# Fitting a minibinder to a helical patch on BioC

How do you cover an exposed hydrophobic patch when charged groups line its edges? That was the problem posed by this site on the clostridial malonyl-CoA O-methyltransferase BioC. A helix displayed aromatic and aliphatic side chains between arginine at one end and aspartate at the other.

The target sequence was: MNRHPGGEEQTIHLLKRIELKKGMKALDLGAGEGETVRIMKAFGLNVQGVDLAPRSSEVQRGDFLDLQYAADSMDLCISQCAFFVSRDQKKAVSECWRVLKKGGFLLLSDLDPGNLLEIVKETGFTILCQEDQTALWREYYLDAIWNDSFCCEDHKLLQKEYKGRKIGYIMIVGRKE

The starting minibinder, 78 residues long, was: NSRFSARIVPAGPDELYRSISMVDADGEIVILRIRRLTREQAKRIFARLIDYLRQYADLNRPDVRESIRRLQELIREL

The two are predicted to dock like this:
């Protein structure tokens, strides 16, 4: 079952946007059951999963709005369909910036209320690539509706915050210069 | 261009529908899975489908409006 739009294939697509090196220190933010942690370990990365409500022993309890890692300590932060639900994408991206080393990467895909790219740019990241992935989100969302498996919080947030508005989904690859 | 095609077929006490297909705003066929649903699940799913269409589909398209109308009718029948 996919935990985010595009599933494992999309995770691999996102990881392959940069040149991965064995031993890179990485954070998976919003790691849930640890699927992405396991994929990143298979690529040889030194990865730690972080989630407010972890569902795997491979994931540490933590809040990506207030990470318990030192500034300039990580080579890579990845997050998929997690920051939007926190209601503070700006703070989440800001924490990624803080913990990343110079030359480190942000691999982000998330719901886009229209300003996520600007948030990433204004935080200081150089944008290496971006992709509109709204079609992947629509497929994922529709599938969740049909399986009656959609998180009630996500649905409520969309209905309350974005009533009558289209919400997108965007993949962003940024580098801390 | 396909329109919504939805049929409720009683298959047992807990099964209320068999299949739905629809066409999204880009003209793509979104094939929805056949599954067993309780009446309450069906009401919830159909209401969320209406919300989905209002959020992502072009409401000026007659087939989208017909799909919403058909979903509303299905809810009333449950």
């Amino acid at each position: 079952m996919n935990r985010h739009p595009g599933g494992e294939e999309q995770t691999i697509h996102l990881l392959k946007r940069i040149e991965l090196k064995k031993g890179m220190k990485a954070l998976d933010l919003g790691a849930g059951e640890g699927e992405t942690v396991r994929i990143m370990k298979a690529f040889g990365l030194n990865v730690q999963g972080v989630d407010l409500a972890p569902r795997s022993s491979e994931v540490q309890r933590g809040d990506f709005l207030d990470l318990q890692y030192a500034a300039d300590s990580m080579d890579l932060c990845i997050s998929q369909c997690a920051f939007f639900v926190s209601r503070d994408q700006k703070k989440a991206v800001s924490e990624c910036w803080r913990v990343l080393k110079k030359g480190g990467f942000l691999l982000l895909s998330d719901l886009d209320p229209g300003n996520l790219l600007e948030i990433v740019k204004e935080t200081g990241f150089t944008i290496l690539c971006q992709e509109d992935q709204t079609a992947l989100w629509r497929e994922y969302y529709l599938d969740a509706i049909w399986n009656d498996s959609f998180c009630c919080e996500d649905h409520k947030l969309l209905q309350k915050e974005y009533k009558g508005r289209k919400i997108g989904y965007i993949m962003i690859v940024g580098r801390k210069e | 261009n396909s329109r919504f095609s939805a049929r409720i077929v009683p298959a047992g006490p807990d099964e209320l529908y068999r299949s739905i297909s629809m066409v999204d705003a880009d003209g793509e066929i979104v094939i929805l899975r056949i599954r067993r649903l309780t009446r309450e699940q069906a009401k919830r799913i159909f209401a969320r489908l209406i919300d989905y269409l209002r959020q992502y589909a072009d409401l000026n398209r007659p087939d989208v409006r017909e799909s919403i109308r058909r979903l509303q009718e299905l809810i009333r029948e449950l």

All structures and outcomes here were computed from predicted interfaces, and none was measured.

In the starting model, the binder laid its second and third strands and its first helix against the target's Y141, L142, I145 and W146. The binder's D24 and D26 paired with target R138, and its R44 and R48 with target D148. Each step in this ranked series of variants was made on the best design so far and compared with it.

## Step 1: R48V

We begin in the binder's first helix, where R48V gave a far poorer predicted binder. The arginine had rested against the target's I145 and H155 and formed a salt bridge with D148. With valine, the binder could not be placed reliably. Perhaps a short, nonpolar, beta-branched residue suited neither the helix nor its partly polar surroundings. The starting design stayed.

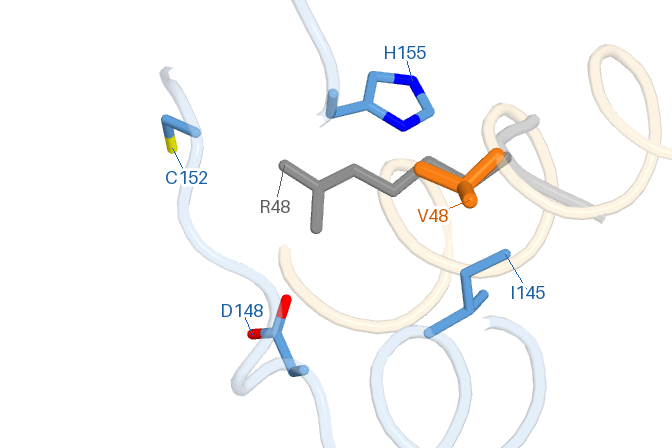
R48V is laid onto the earlier pose near target I145, D148, C152 and H155, with the old side chain gray, the new one orange and target residues blue. The close-ups each come from a single predicted structure, whose polar contacts are dashed; some don't hold up in repeat predictions, and the text doesn't count them.

## Step 2: R33P

With R33P, in a binder loop, computed binding went up. The arginine's salt bridge to target D143 was gone, but the proline lay against target W146 and made a backbone hydrogen bond to it. The binder's R18 also came onto that tryptophan. Proline restricts the backbone, so it may have held the loop in a shape suited to this bond. The mutation was carried forward.

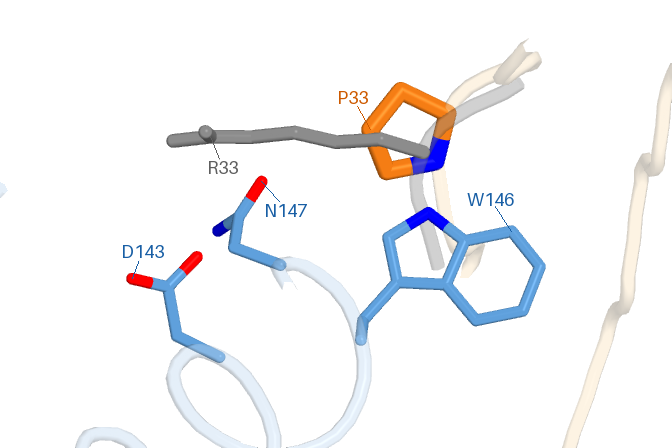
R33P is shown with the target's D143, W146 and N147.

## Step 3: R18V

R18V, on the second strand, produced a better predicted binder. Where arginine had leaned on target W146, valine only grazed it. Binder R48 gained contact with target F150, while the binder's M22, D26 and P33 lost, respectively, packing on L142, a salt bridge to R138 and packing on W146. Those changes hardly explained the gain, though valine's preference for strands may have helped. V18 joined P33 in the best design so far.

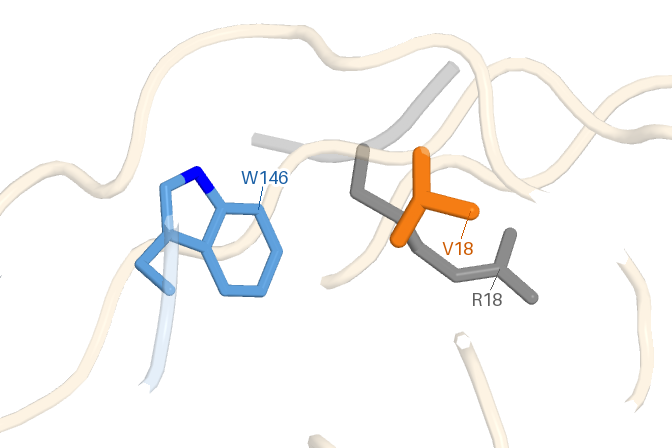
R18V appears beside target W146.

## Step 4: L49F

Back in the first helix, L49F sent computed binding down. Leucine had sat against the target's I145 and W146, and phenylalanine reached L142 as well. Binder D26 regained its salt bridge, but the binder's I20, A25 and R48 lost their respective contacts with W146, R138 and F150. The larger ring may have nudged the surrounding interface apart. Leucine was retained.

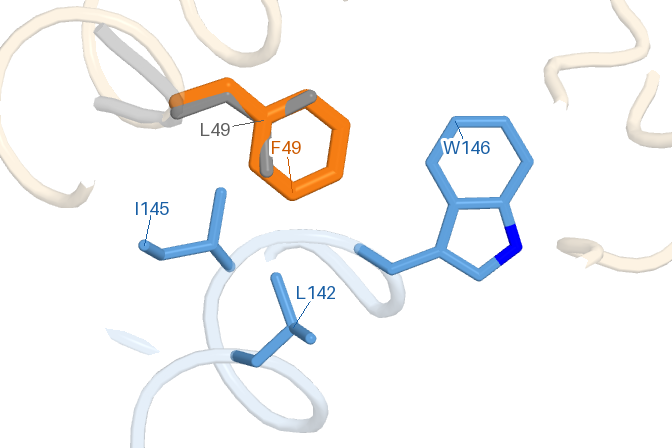
L49F is drawn with target L142, I145 and W146.

## Step 5: A25I

The loop mutation A25I was expected to make a weaker binder. Both alanine and isoleucine touched target R138, so the extra bulk found no new partner, and binder R48 came away from target F150. Possibly a large hydrophobic group fitted poorly at this charged edge. The mutation was set aside.

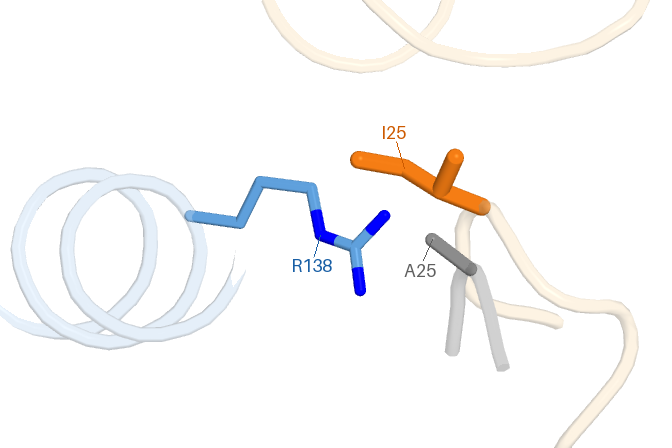
A25I is shown next to target R138.

## Step 6: R35Y

On the fourth strand, R35Y made computed binding fall sharply. Tyrosine met the target's W146 and N147 just as arginine had, and binder P33 even recovered its packing on W146. The contacts therefore did not explain the drop. Arginine's charge or flexibility may have mattered, and it stayed in place.

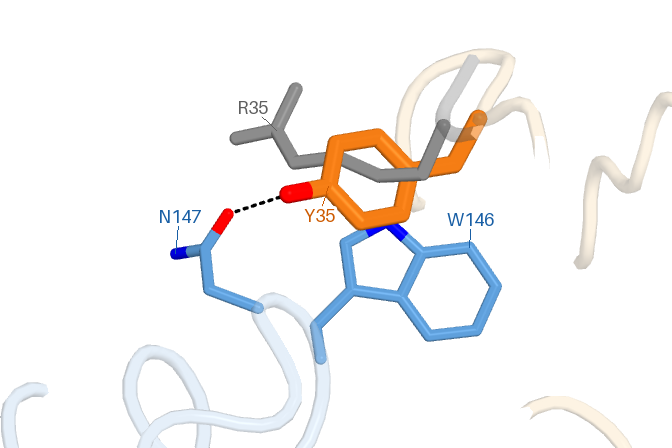
R35Y appears with the target's W146 and N147.

## Step 7: R61D

R61D reversed a charge in a binder loop and left computed binding about the same. Neither residue had a lasting contact with the target. Binder Y56 stopped packing against target I167, at no evident cost, and the mutation was not kept.

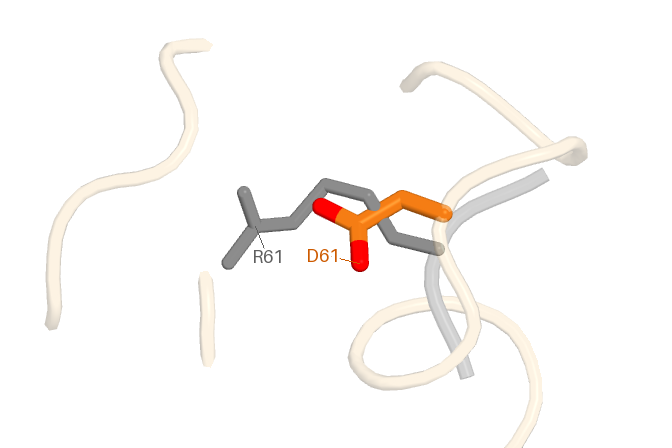
R61D is shown with no target residue near enough to draw.

## Step 8: A25R, L32F, I45Y and Y52P

This step combined A25R, L32F, I45Y and Y52P, and the result was a much poorer predicted binder. Beforehand, loop residue A25 had touched target R138, and strand residue L32 had touched W146. In the first helix, I45 had met the target's W146 and D148, while Y52 spanned R138, Y141, L142 and I145.

The variant yielded no trustworthy model of the complex. Proline was a natural suspect, since it removed a broad ring and tends to break helices, but the step could not assign blame to any one mutation. None was carried forward.

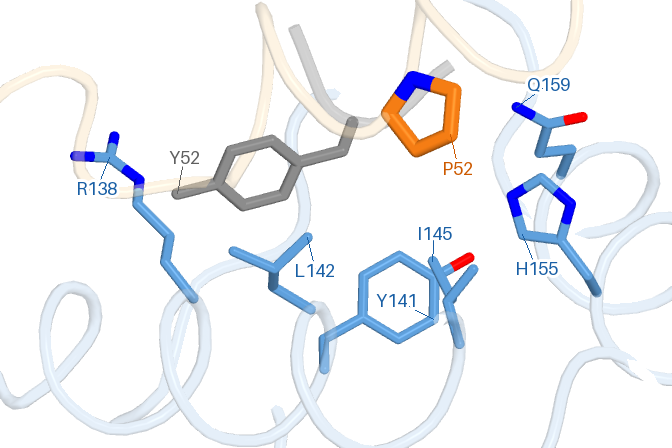
Y52P is drawn with target R138, Y141, L142, I145, H155 and Q159.

## Step 9: R48D

Computed binding was essentially unchanged by R48D, in the first helix. Arginine had contacted the target's I145 and F150 and paired with D148. Aspartate still touched I145 but paired with target K156 instead. Elsewhere, binder D26 formed a salt bridge with R138, binder Y52 hydrogen-bonded to that residue's backbone, and binder I45 left D148. Apparently either charge could find a partner here, an option valine had lacked. Arginine remained.

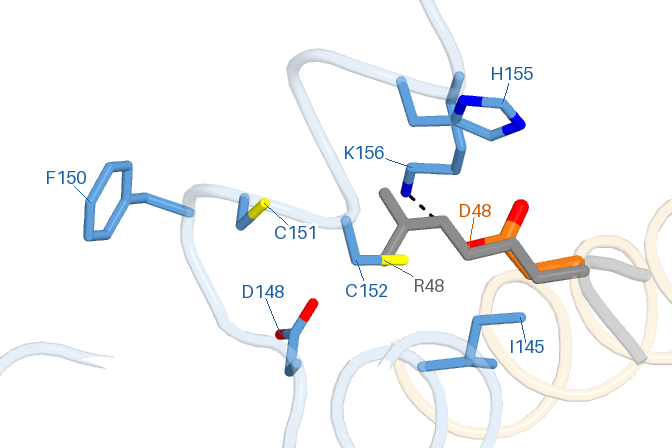
R48D is shown among target residues including I145, D148, F150 and K156.

## Step 10: I34V

Trimming a loop residue with I34V gave neither a better nor a poorer predicted binder. Although it sat between the binder's P33 and R35, neither side chain engaged the target steadily. The best design so far kept isoleucine.

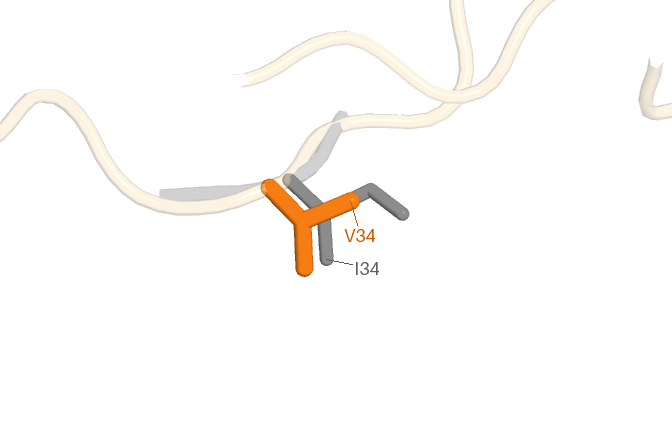
I34V appears without target residues, none being close enough to draw.

## Step 11: I45V

The same trim in the first helix, I45V, made little difference to computed binding. Valine preserved the contacts with target W146 and D148 and added I145. Binder D24 also paired with target R138, and binder D51 reached Q159. The additional contacts brought no clear predicted benefit, so isoleucine stayed.

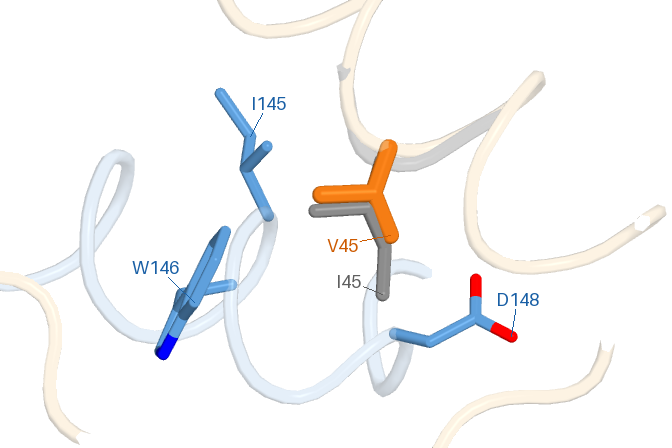
I45V is drawn beside the target's I145, W146 and D148.

## Step 12: Q41H

With Q41H, also in the first helix, the design was expected to bind about as well as before. Glutamine had hydrogen-bonded to target D148, whereas histidine scarcely reached it, and binder I45 lost touch with D148 too. That hydrogen bond probably contributed little, as often happens when water can replace a partner. The mutation was not adopted.

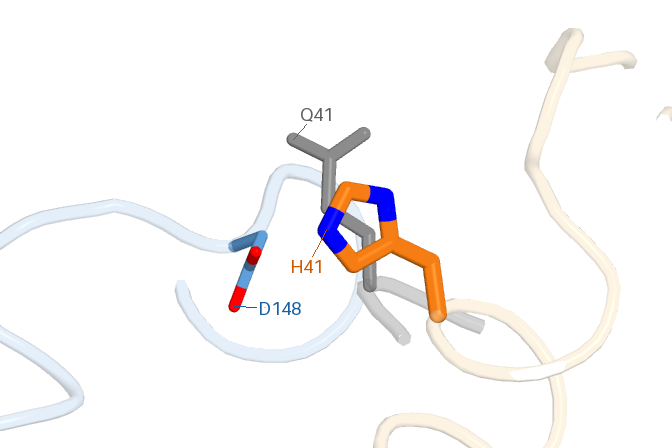
Q41H is shown with target D148.

## Step 13: Y52R

Y52R, in the same helix, was expected to make a far weaker binder. Tyrosine had lain across the target's R138, Y141, L142 and I145, and with arginine there was no dependable bound arrangement to inspect. Plausibly, a flexible cation was a poor substitute for a flat ring on this largely nonpolar surface, especially beside the positive R138. Tyrosine was kept.

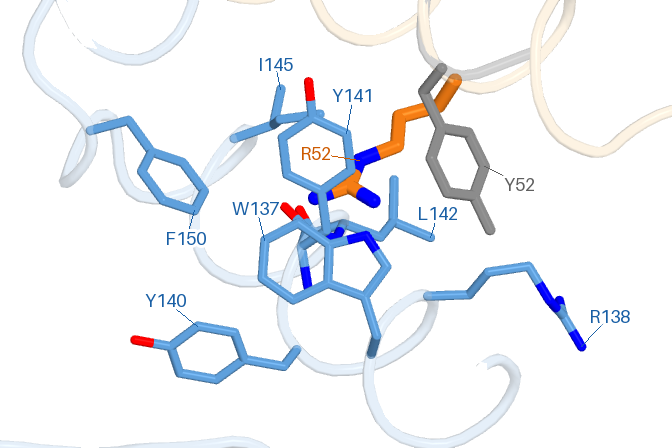
Y52R is laid onto the earlier pose among target residues including R138, Y141, L142 and I145.

## Step 14: S19I, M22I, V30Y and P33F

Computed binding dropped steeply when S19I, M22I and V30Y in the strands were combined with P33F in the loop. The binder's S19 and M22 had only brushed target W146 and L142, respectively. Its V30 had rested on L142, and P33 had supplied the backbone hydrogen bond to W146. The variant's position on the target was uncertain. Crowding or a loosened loop could have been responsible, but the effects could not be separated, and all four mutations were left behind.

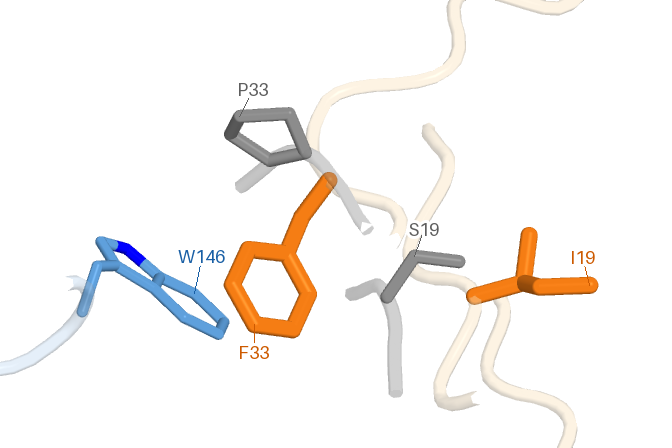
P33F and S19I appear with target W146.

## Step 15: T38S, A47S, L49I and S67A

Computed binding rose steeply when T38S, A47S, L49I and S67A were made together. Binder positions 38, 47 and 67, in the fourth strand, first helix and second helix, had no persistent target contact before or after. At position 49, isoleucine kept target W146 and exchanged I145 for L142.

Around it, binder D26 paired with R138, D51 met Q159, and Q55 hydrogen-bonded to the backbone of target L158. The binder's A25, V30 and R48 lost their respective packing on R138, L142 and F150. Isoleucine may have reshaped the fit without phenylalanine's bulk, but L49I was never tested alone, and the others could have acted indirectly. All four were carried forward.

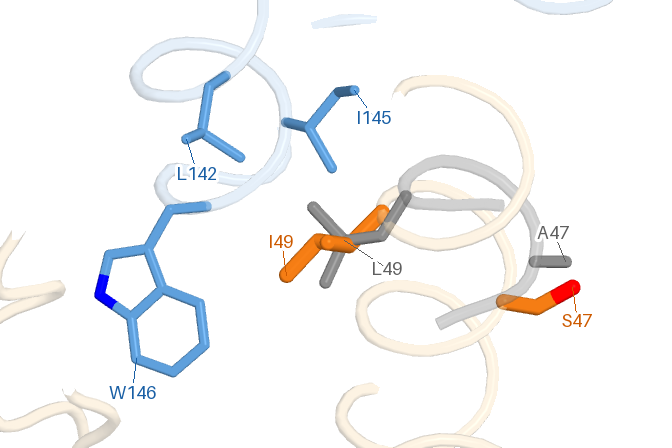
L49I and A47S are drawn with target L142, I145 and W146.

## Step 16: Y52F

Removing a hydroxyl from the first helix with Y52F gave a far poorer predicted binder. The ring still covered the target's R138, Y141, L142 and I145, but the polar contacts elsewhere shifted. Binder R48 lost its hydrogen bond to the backbone of target F150, and binder D51 lost its bond to H155. Binder Q55 switched from the backbone of L158 to that of R165. The hydroxyl may have supported this network indirectly, and tyrosine was retained.

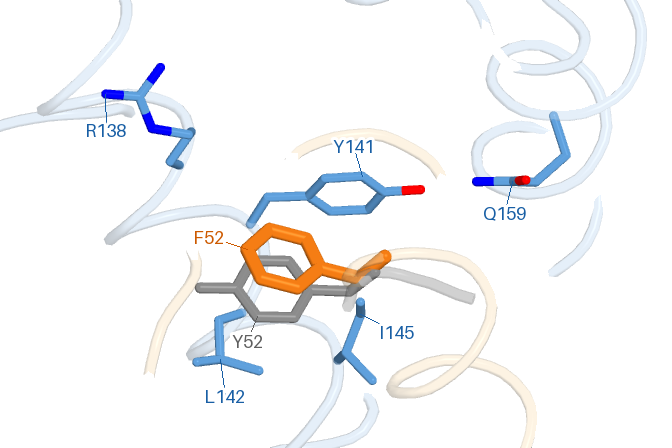
Y52F is shown with the target's R138, Y141, L142, I145 and Q159.

## The final design: R18V, R33P, T38S, A47S, L49I and S67A

The overall best came from step 15 and was a far better predicted binder than the start, with a confidently modelled interface.

Its sequence was: NSRFSARIVPAGPDELYVSISMVDADGEIVILPIRRLSREQAKRIFSRIIDYLRQYADLNRPDVREAIRRLQELIREL

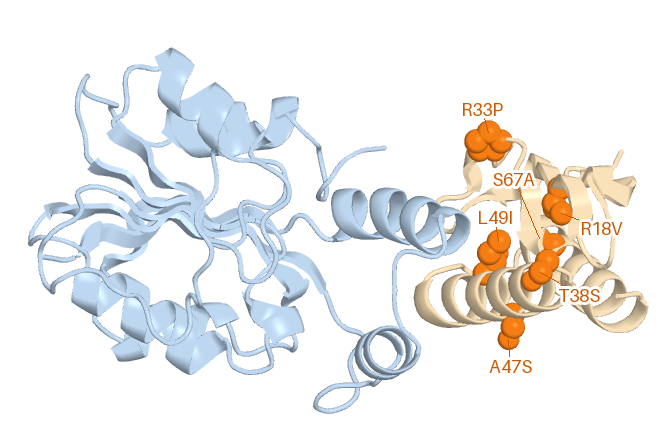
The whole final complex shows the target in pale blue and the binder in pale orange, with side chains that differ from the start as orange spheres.

So what did this target want? The predictions favored a close hydrophobic fit around its W146, supplied by the binder's V18, I20, L32, I45, F46 and I49, with L32 and I49 also covering L142. They preferred valine to arginine at binder position 18, proline at 33 with its backbone hydrogen bond, and an aliphatic side chain at 49. Farther along the target helix, they strongly favored tyrosine at binder position 52, hydroxyl included, while binder Y56 covered W137, R138 and Y141.

At the rim, the favored design matched the target's charges, with D26 facing R138 and with R44 and R48 facing D148, and added hydrogen bonds from its D51 and Q55. Binder position 48 accepted either arginine or aspartate, while 35 did far better with arginine than with tyrosine. The predictions argued against valine at 48, isoleucine at 25, phenylalanine at 49 and every replacement tried for Y52.